# Side-chain edits to a minibinder against a DUF1844 protein

A tyrosine on a target helix, surrounded by binder side chains, marks the site where an 88-residue minibinder meets a DUF1844 domain-containing protein from a Planctomycetota bacterium. Nothing here was measured: all structures and effects come from computational prediction.

Target sequence: MSDTVPPATFLNFLSGLASQALMQFGEIPSPITGERAVNPAYARYTVQLLEVLAQKTAGNRSPEEETYLMAMLTDLRSRLELLPPAERP

Starting binder: DSSSAEIRERLFELMLEFFLDYEFLDLIRRFMLARARARRARREGEGDDDDDDDVAEEAERSIADALRQMRRYVAKMREFYEYLLNTQ

Backbone model:
Amino acid sequence: MSDTVPPATFLNFLSGLASQALMQFGEIPSPITGERAVNPAYARYTVQLLEVLAQKTAGNRSPEEETYLMAMLTDLRSRLELLPPAERP
Amino acid sequence: DSSSAEIRERLFELMLEFFLDYEFLDLIRRFMLARARARRARREGEGDDDDDDDVAEEAERSIADALRQMRRYVAKMREFYEYLLNTQ
Repeated sequence: MSDTVPPATFLNFLSGLASQALMQFGEIPSPITGERAVNPAYARYTVQLLEVLAQKTAGNRSPEEETYLMAMLTDLRSRLELLPPAERP
Repeated sequence: DSSSAEIRERLFELMLEFFLDYEFLDLIRRFMLARARARRARREGEGDDDDDDDVAEEAERSIADALRQMRRYVAKMREFYEYLLNTQ
């Protein structure tokens, strides 16, 4: 593990959210349980949060940030479609 | 009761280490970009082009390697927090 704190950047913030999404999609295990599990409600929430961030930062992203955010959203949206449908309220 | 407090302490420590670990954040970024690249190449290369297959194979290998590294990293983090839990 690195002993240096990463810079506070939008890219690093996005990577933190991506790690949560990967856990919620069951791609990496939770360090708390040690197990991989799909958490559809949380996965959907995390993608929705990324959508809000995309909207709130529109027109104010560097090319690198744009590329990463769009790649992340495209991938995670595609994975959402593979999840069981959420129950309707 | 005491296990609830230990879980909350572990969550706080994991959050700090997880979101503040540059190596892990870099692995996540590389994984997400590689997978997006592979998906785009697969869509555009749905025709029979063997050269595109070599690029897709390298991307898939890179994705698998990054995934293994991420899983190993999380396992180490869990071992560390289990150690802290057991020294109380």

Binder helix 2 lies across the target helices bearing Leu22 and Tyr68, while binder helices 1 and 3 meet the target loop around Pro31. Each design modifies the best design so far and is compared with it.

## M32F

M32F greatly improves predicted affinity for the target. In binder helix 2, Phe32 touches the same target residues as methionine did: Ala18, Leu22, Tyr68, Met72, Asp75 and Leu76. A rigid ring probably fills this largely hydrophobic pocket better. Binder Arg39 also gains a hydrogen bond to the target Ala71 backbone, although binder Arg35 loses its salt bridge to target Glu27. The edit is carried forward.

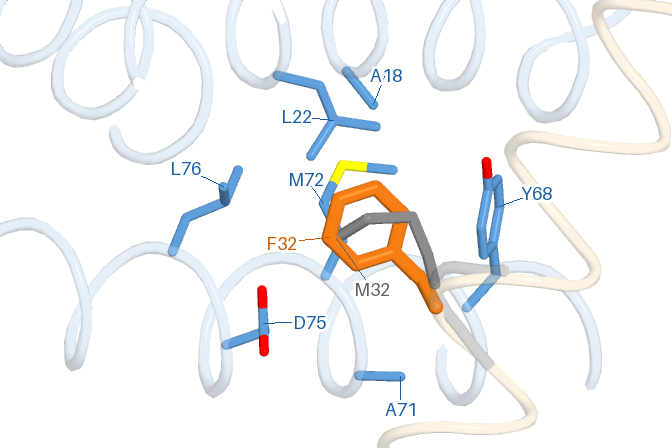
M32F near target Leu22, Tyr68 and Met72, with the old side chain gray, the new one orange and target residues blue. These views use one predicted model apiece and draw its polar contacts as dashes; the description keeps to bonds found in a majority of the models.

## F19H+R35W

The predicted consequence of F19H+R35W is weakened binding. Binder His19, in helix 1, still touches target Gly16, but Trp35 gives up the salt bridge to target Asp75 and makes little contact. Either edit could be responsible, and neither is kept.

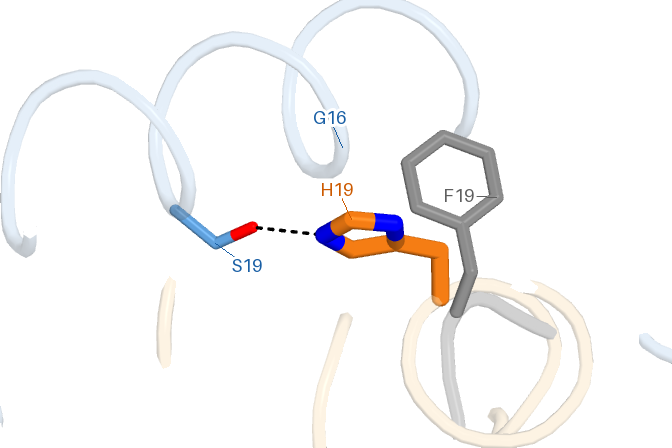
F19H beside target Gly16 and Ser19.

## V74R+R78E

With V74R+R78E in place, the modelled binder falls far short of the best design so far. In binder helix 3, Arg74 trades valine's contacts with target Pro29 and Pro31 for Gly34. Glu78 leaves the target loop, losing the hydrogen bond to its Ile32 backbone, which glutamate cannot donate. Both edits are dropped.

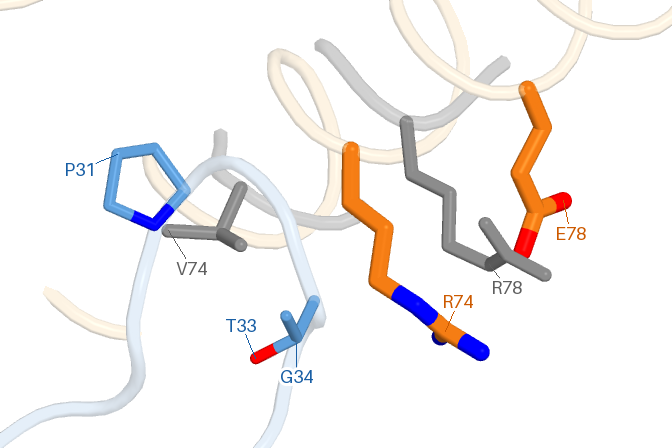
V74R+R78E near target Pro31, Thr33 and Gly34, with the old binder laid onto the new pose.

## F24L

Predicted binding, given F24L, drops. Binder Phe24, in helix 2, rests against target Ser19, whereas leucine finds no stable partner, presumably for lack of reach. Phenylalanine stays.

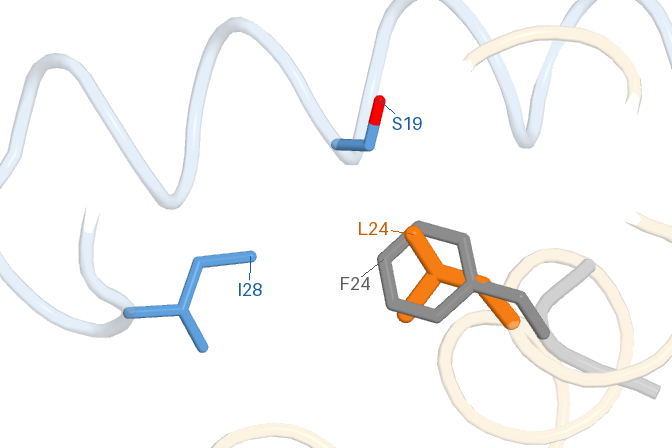
F24L near target Ser19 and Ile28.

## I28Q

In the I28Q variant, predicted recognition of the target is poorer. Binder Gln28 keeps isoleucine's contacts with target Ser15 and Ser19 and adds Ala18, but binder Arg39 loses its backbone hydrogen bond. Enclosing a polar amide near the hydrophobic pocket may be costly. Isoleucine is retained.

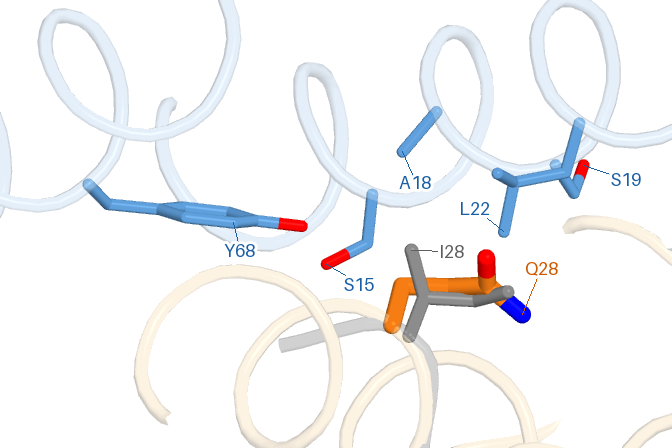
I28Q among target Ser15, Ala18 and Ser19.

## M77Y+R78H

Should M77Y+R78H be adopted, the target is expected to be held more tightly. Binder Tyr77, like methionine, only grazes target Pro31. His78 keeps arginine's hydrogen bond to the target Ile32 backbone and adds bonds to those of Pro31 and Gly34, while binder Phe18 gains contact with Pro31. A compact polar ring plausibly suits this loop, but neither edit is isolated. Both are carried forward.

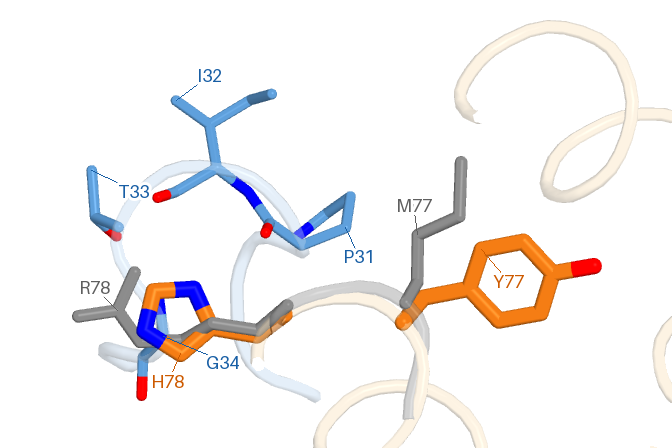
M77Y+R78H beside target Pro31, Ile32, Thr33 and Gly34.

## M15L+E58R

M15L+E58R leaves predicted affinity about as it is. In binder helix 1, Leu15 preserves methionine's hydrophobic contact with target Ile32, and position 58 has no steady partner with either charge. The pair is not kept.

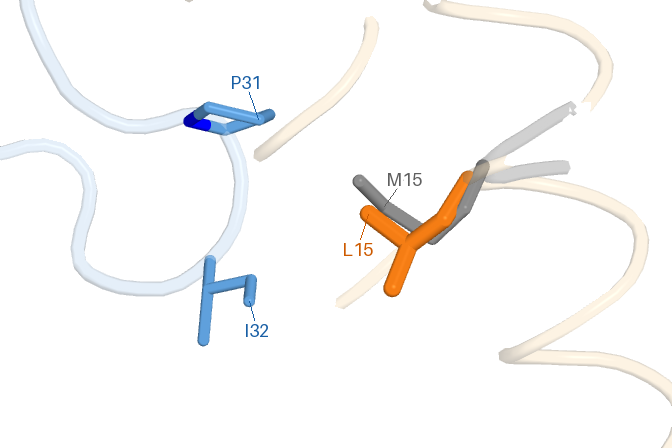
M15L near target Pro31 and Ile32.

## F18W+M70R

F18W+M70R results in greatly weakened predicted binding. Binder Phe18 originally touches target Met23 and Pro31, and binder Met70 touches target Leu22. The variant cannot be placed reliably, so its contacts are unknown. Extra bulk or a charge in this hydrophobic region might be responsible. Both edits are discarded.

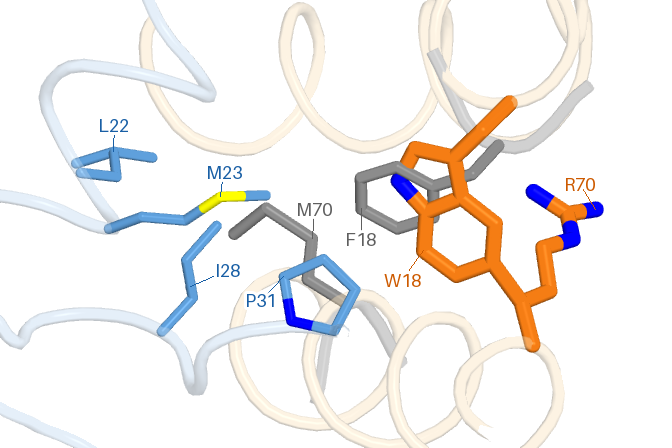
F18W+M70R with target Leu22, Met23, Ile28 and Pro31.

## V74I

With V74I in place, the modelled binder appears to match the best design so far. Binder Ile74 keeps target Pro29 and Pro31 and also reaches Ile28, while binder Met70 shifts from target Leu22 to Ile28. The added carbon seems merely to redistribute packing, and valine stays.

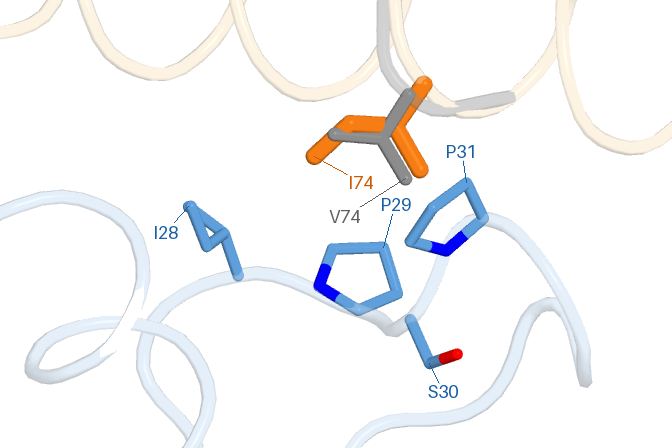
V74I against target Ile28, Pro29 and Pro31.

## Y22A+R35H

Predicted binding, given Y22A+R35H, stays about level. Binder Ala22 loses most of tyrosine's contact with target Pro6 and Pro7, and His35 gives up the salt bridge to target Asp75. Neither interaction seems essential, perhaps because removing Arg35 also relieves repulsion from target Arg79. The edits are not adopted.

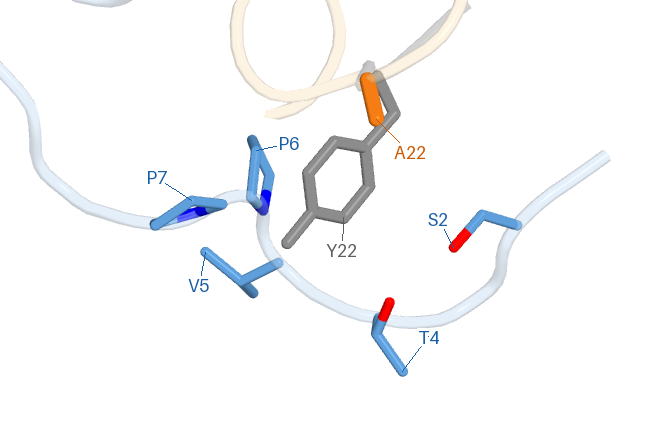
Y22A near target Val5, Pro6 and Pro7.

## Y22I+F31W

In the Y22I+F31W variant, predicted recognition is roughly unchanged. Binder Ile22 holds target Pro6 but loses Pro7, while Trp31 keeps phenylalanine's contact with target Leu22 and extends to Glu27. Both helix 2 positions appear tolerant, though the effects could offset each other. Neither edit is kept.

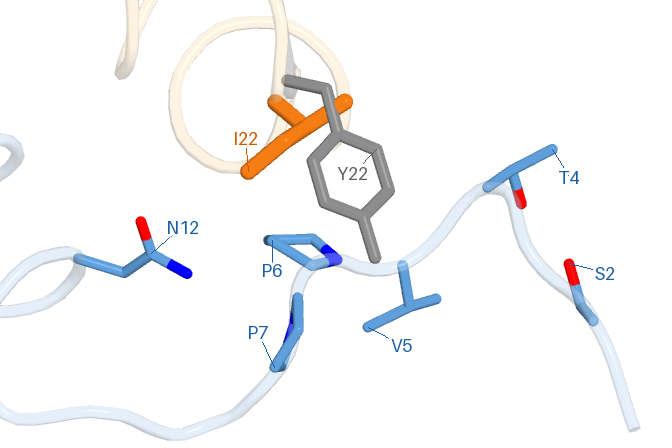
Y22I near target Pro6, Pro7 and Asn12.

## R71L+H78Y

Should R71L+H78Y be adopted, the target is expected to be held more weakly. Binder Leu71 touches target Ile28 and Pro29 but forfeits arginine's salt bridge and backbone hydrogen bond to Glu27. Tyr78 covers the target loop without histidine's hydrogen bonds. Nonpolar contact apparently fails to replace these polar links, and the pair is dropped.

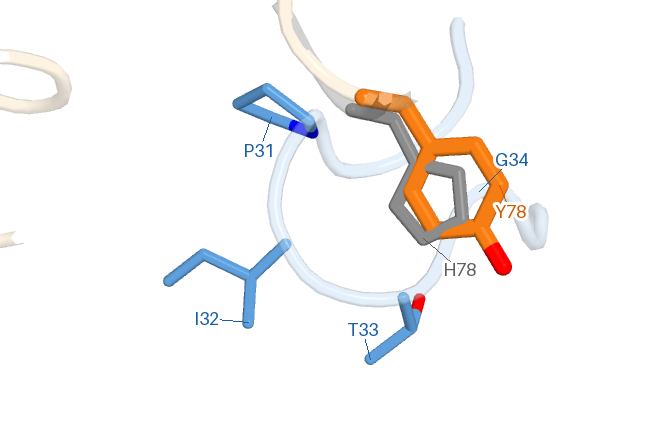
H78Y beside target Pro31, Ile32, Thr33 and Gly34.

## L33P

L33P greatly weakens predicted affinity. Binder Pro33 still touches target Tyr68, as leucine did, but binder Arg29 loses contact with target Glu64, and Arg39 its hydrogen bond to target Ala71. Lacking a backbone amide hydrogen, proline probably distorts helix 2 right beside Phe32. Leucine stays.

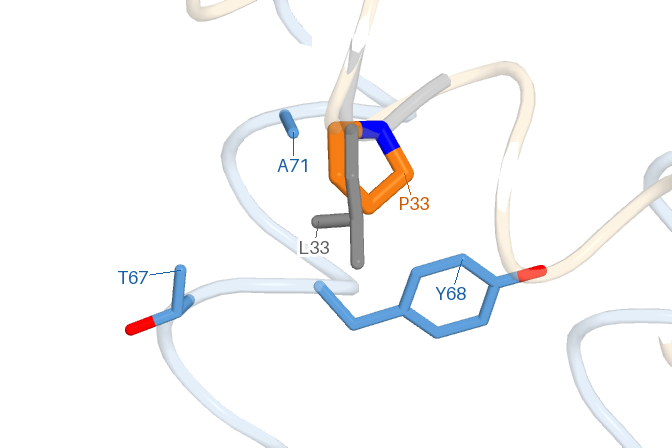
L33P near target Thr67, Tyr68 and Ala71.

## E46R

The predicted consequence of E46R is essentially preserved binding. Binder position 46 lies away from the target with either charge, and the shift of binder Arg29 from target Glu64 toward Leu11 has no evident effect. The edit is not kept.

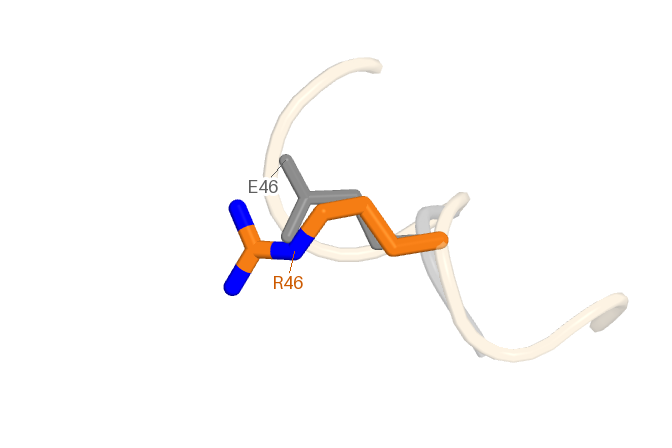
E46R, with no target residue close enough to be drawn.

## M15S

With M15S in place, the modelled binder performs about as well as the best design so far. The small, polar Ser15 loses methionine's contact with target Ile32, suggesting that this contact contributes little. The edit is not adopted.

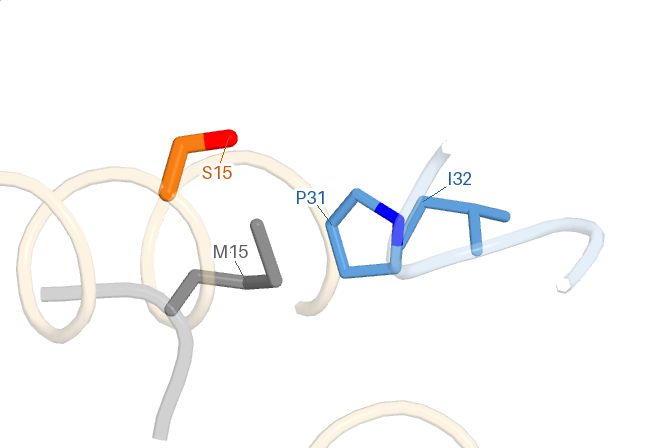
M15S near target Pro31 and Ile32.

## F32H+H78L

Predicted binding, given F32H+H78L, drops sharply. Binder His32 gains a hydrogen bond to target Asp75 but loses Ala18 and Leu76 in the pocket. Leu78 still touches target Pro31 and Gly34 but cannot hydrogen-bond to the loop. Each site arguably receives the wrong polarity, though the effects cannot be separated. Both edits are discarded.

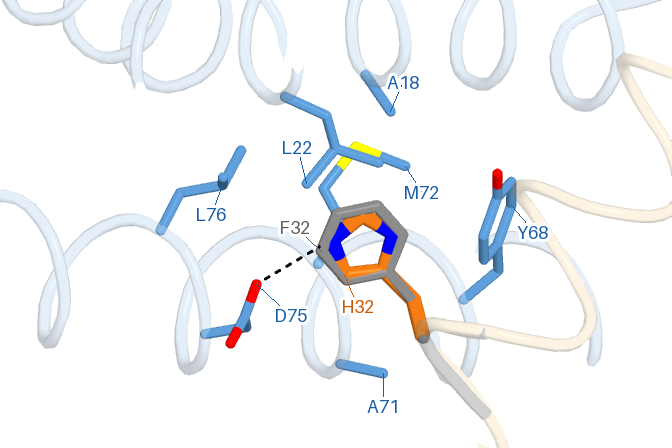
F32H among target Ala18, Leu22, Met72, Asp75 and Leu76.

## F18K+L67Y

In the F18K+L67Y variant, predicted recognition is far poorer. Binder Lys18 abandons target Met23 and Pro31 and only skims Asp3. Tyr67 keeps leucine's contact with target Glu27 and adds hydrogen bonds to Glu27 and Arg79, while binder Arg71 loses its salt bridge to Glu27. The new bonds seemingly cannot offset these losses, and the pair is dropped.

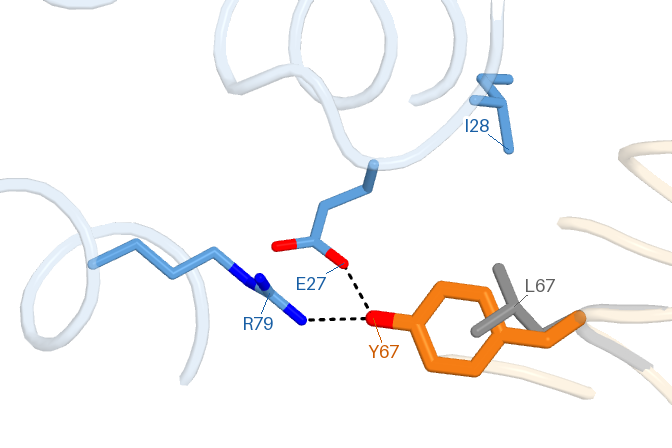
L67Y near target Glu27, Ile28 and Arg79.

## R39S

Should R39S be adopted, the target is expected to be held about equally tightly. Binder Ser39 loses arginine's hydrogen bond to target Ala71 and its contact with Thr74. These peripheral interactions appear dispensable, so they are unlikely to explain earlier outcomes. Arginine stays.

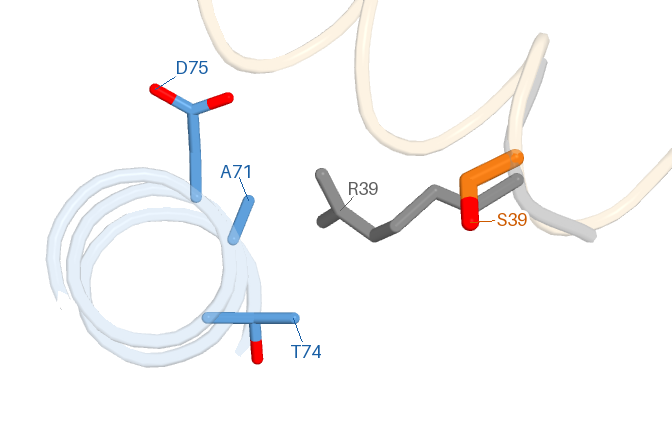
R39S near target Ala71, Thr74 and Asp75.

## M15L+Y73I

M15L+Y73I improves predicted affinity. Binder Leu15 touches target Pro31 as well as Ile32, while position 73 has no steady target contact before or after. Binder Glu17, Phe19 and Phe24 gain contacts with target Met1, Met23 and Ile28, respectively. Because M15L brought no gain alongside E58R, Ile73 may help indirectly, but the contacts do not settle the cause. Both edits are kept.

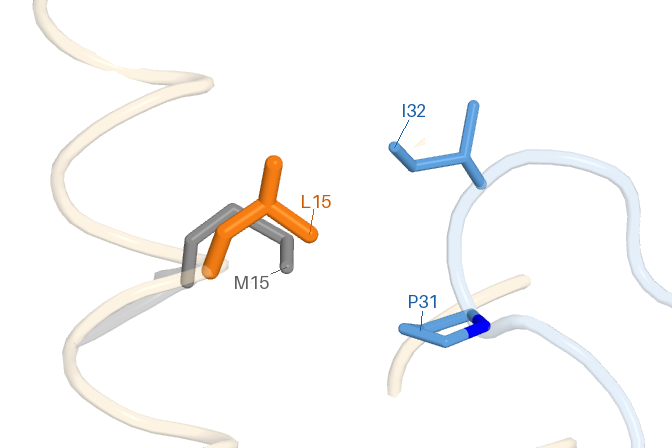
M15L beside target Pro31 and Ile32.

## M15L+M32F+Y73I+M77Y+R78H

The best design overall combines these edits and is predicted to bind far better than the starting binder, with a confidently modelled interface.

Final binder: DSSSAEIRERLFELLLEFFLDYEFLDLIRRFFLARARARRARREGEGDDDDDDDVAEEAERSIADALRQMRRIVAKYHEFYEYLLNTQ

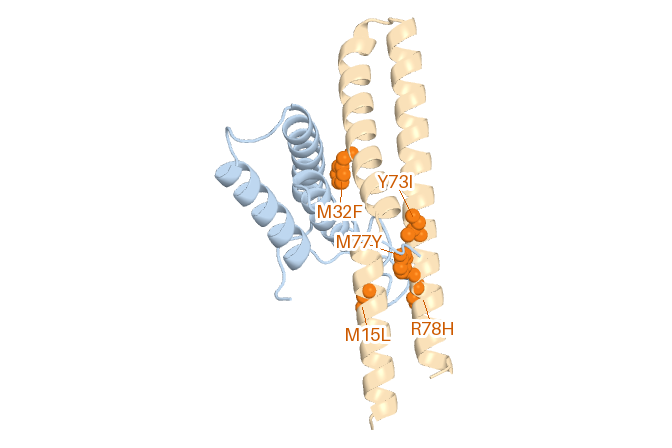
The final complex, with the target pale blue, the binder pale orange and side chains that differ from the start as orange spheres.

## What the target wants from a binder

The predictions favor phenylalanine at binder position 32, in the pocket lined by target Ala18, Leu22, Tyr68, Met72 and Leu76. It is best supported by aromatic Phe24, nonpolar Ile28 and an unbroken helix 2, without proline at position 33.

Along the target loop from Glu27 to Gly34, they favor hydrogen-bond donors at binder positions 71 and 78, arginine and histidine respectively, with valine or isoleucine at 74 and hydrophobic Phe18 and Met70 nearby. This evidence comes mostly from paired edits, and Leu15, Ile73 and Tyr77 likewise have no individually established benefit.

Binder positions 15, 22, 31, 35, 39, 46 and 58 tolerate at least some substitution. The predictions argue against placing polar or charged groups on the central hydrophobic surfaces, and against trading hydrogen bonds to the loop backbone for nonpolar contact alone.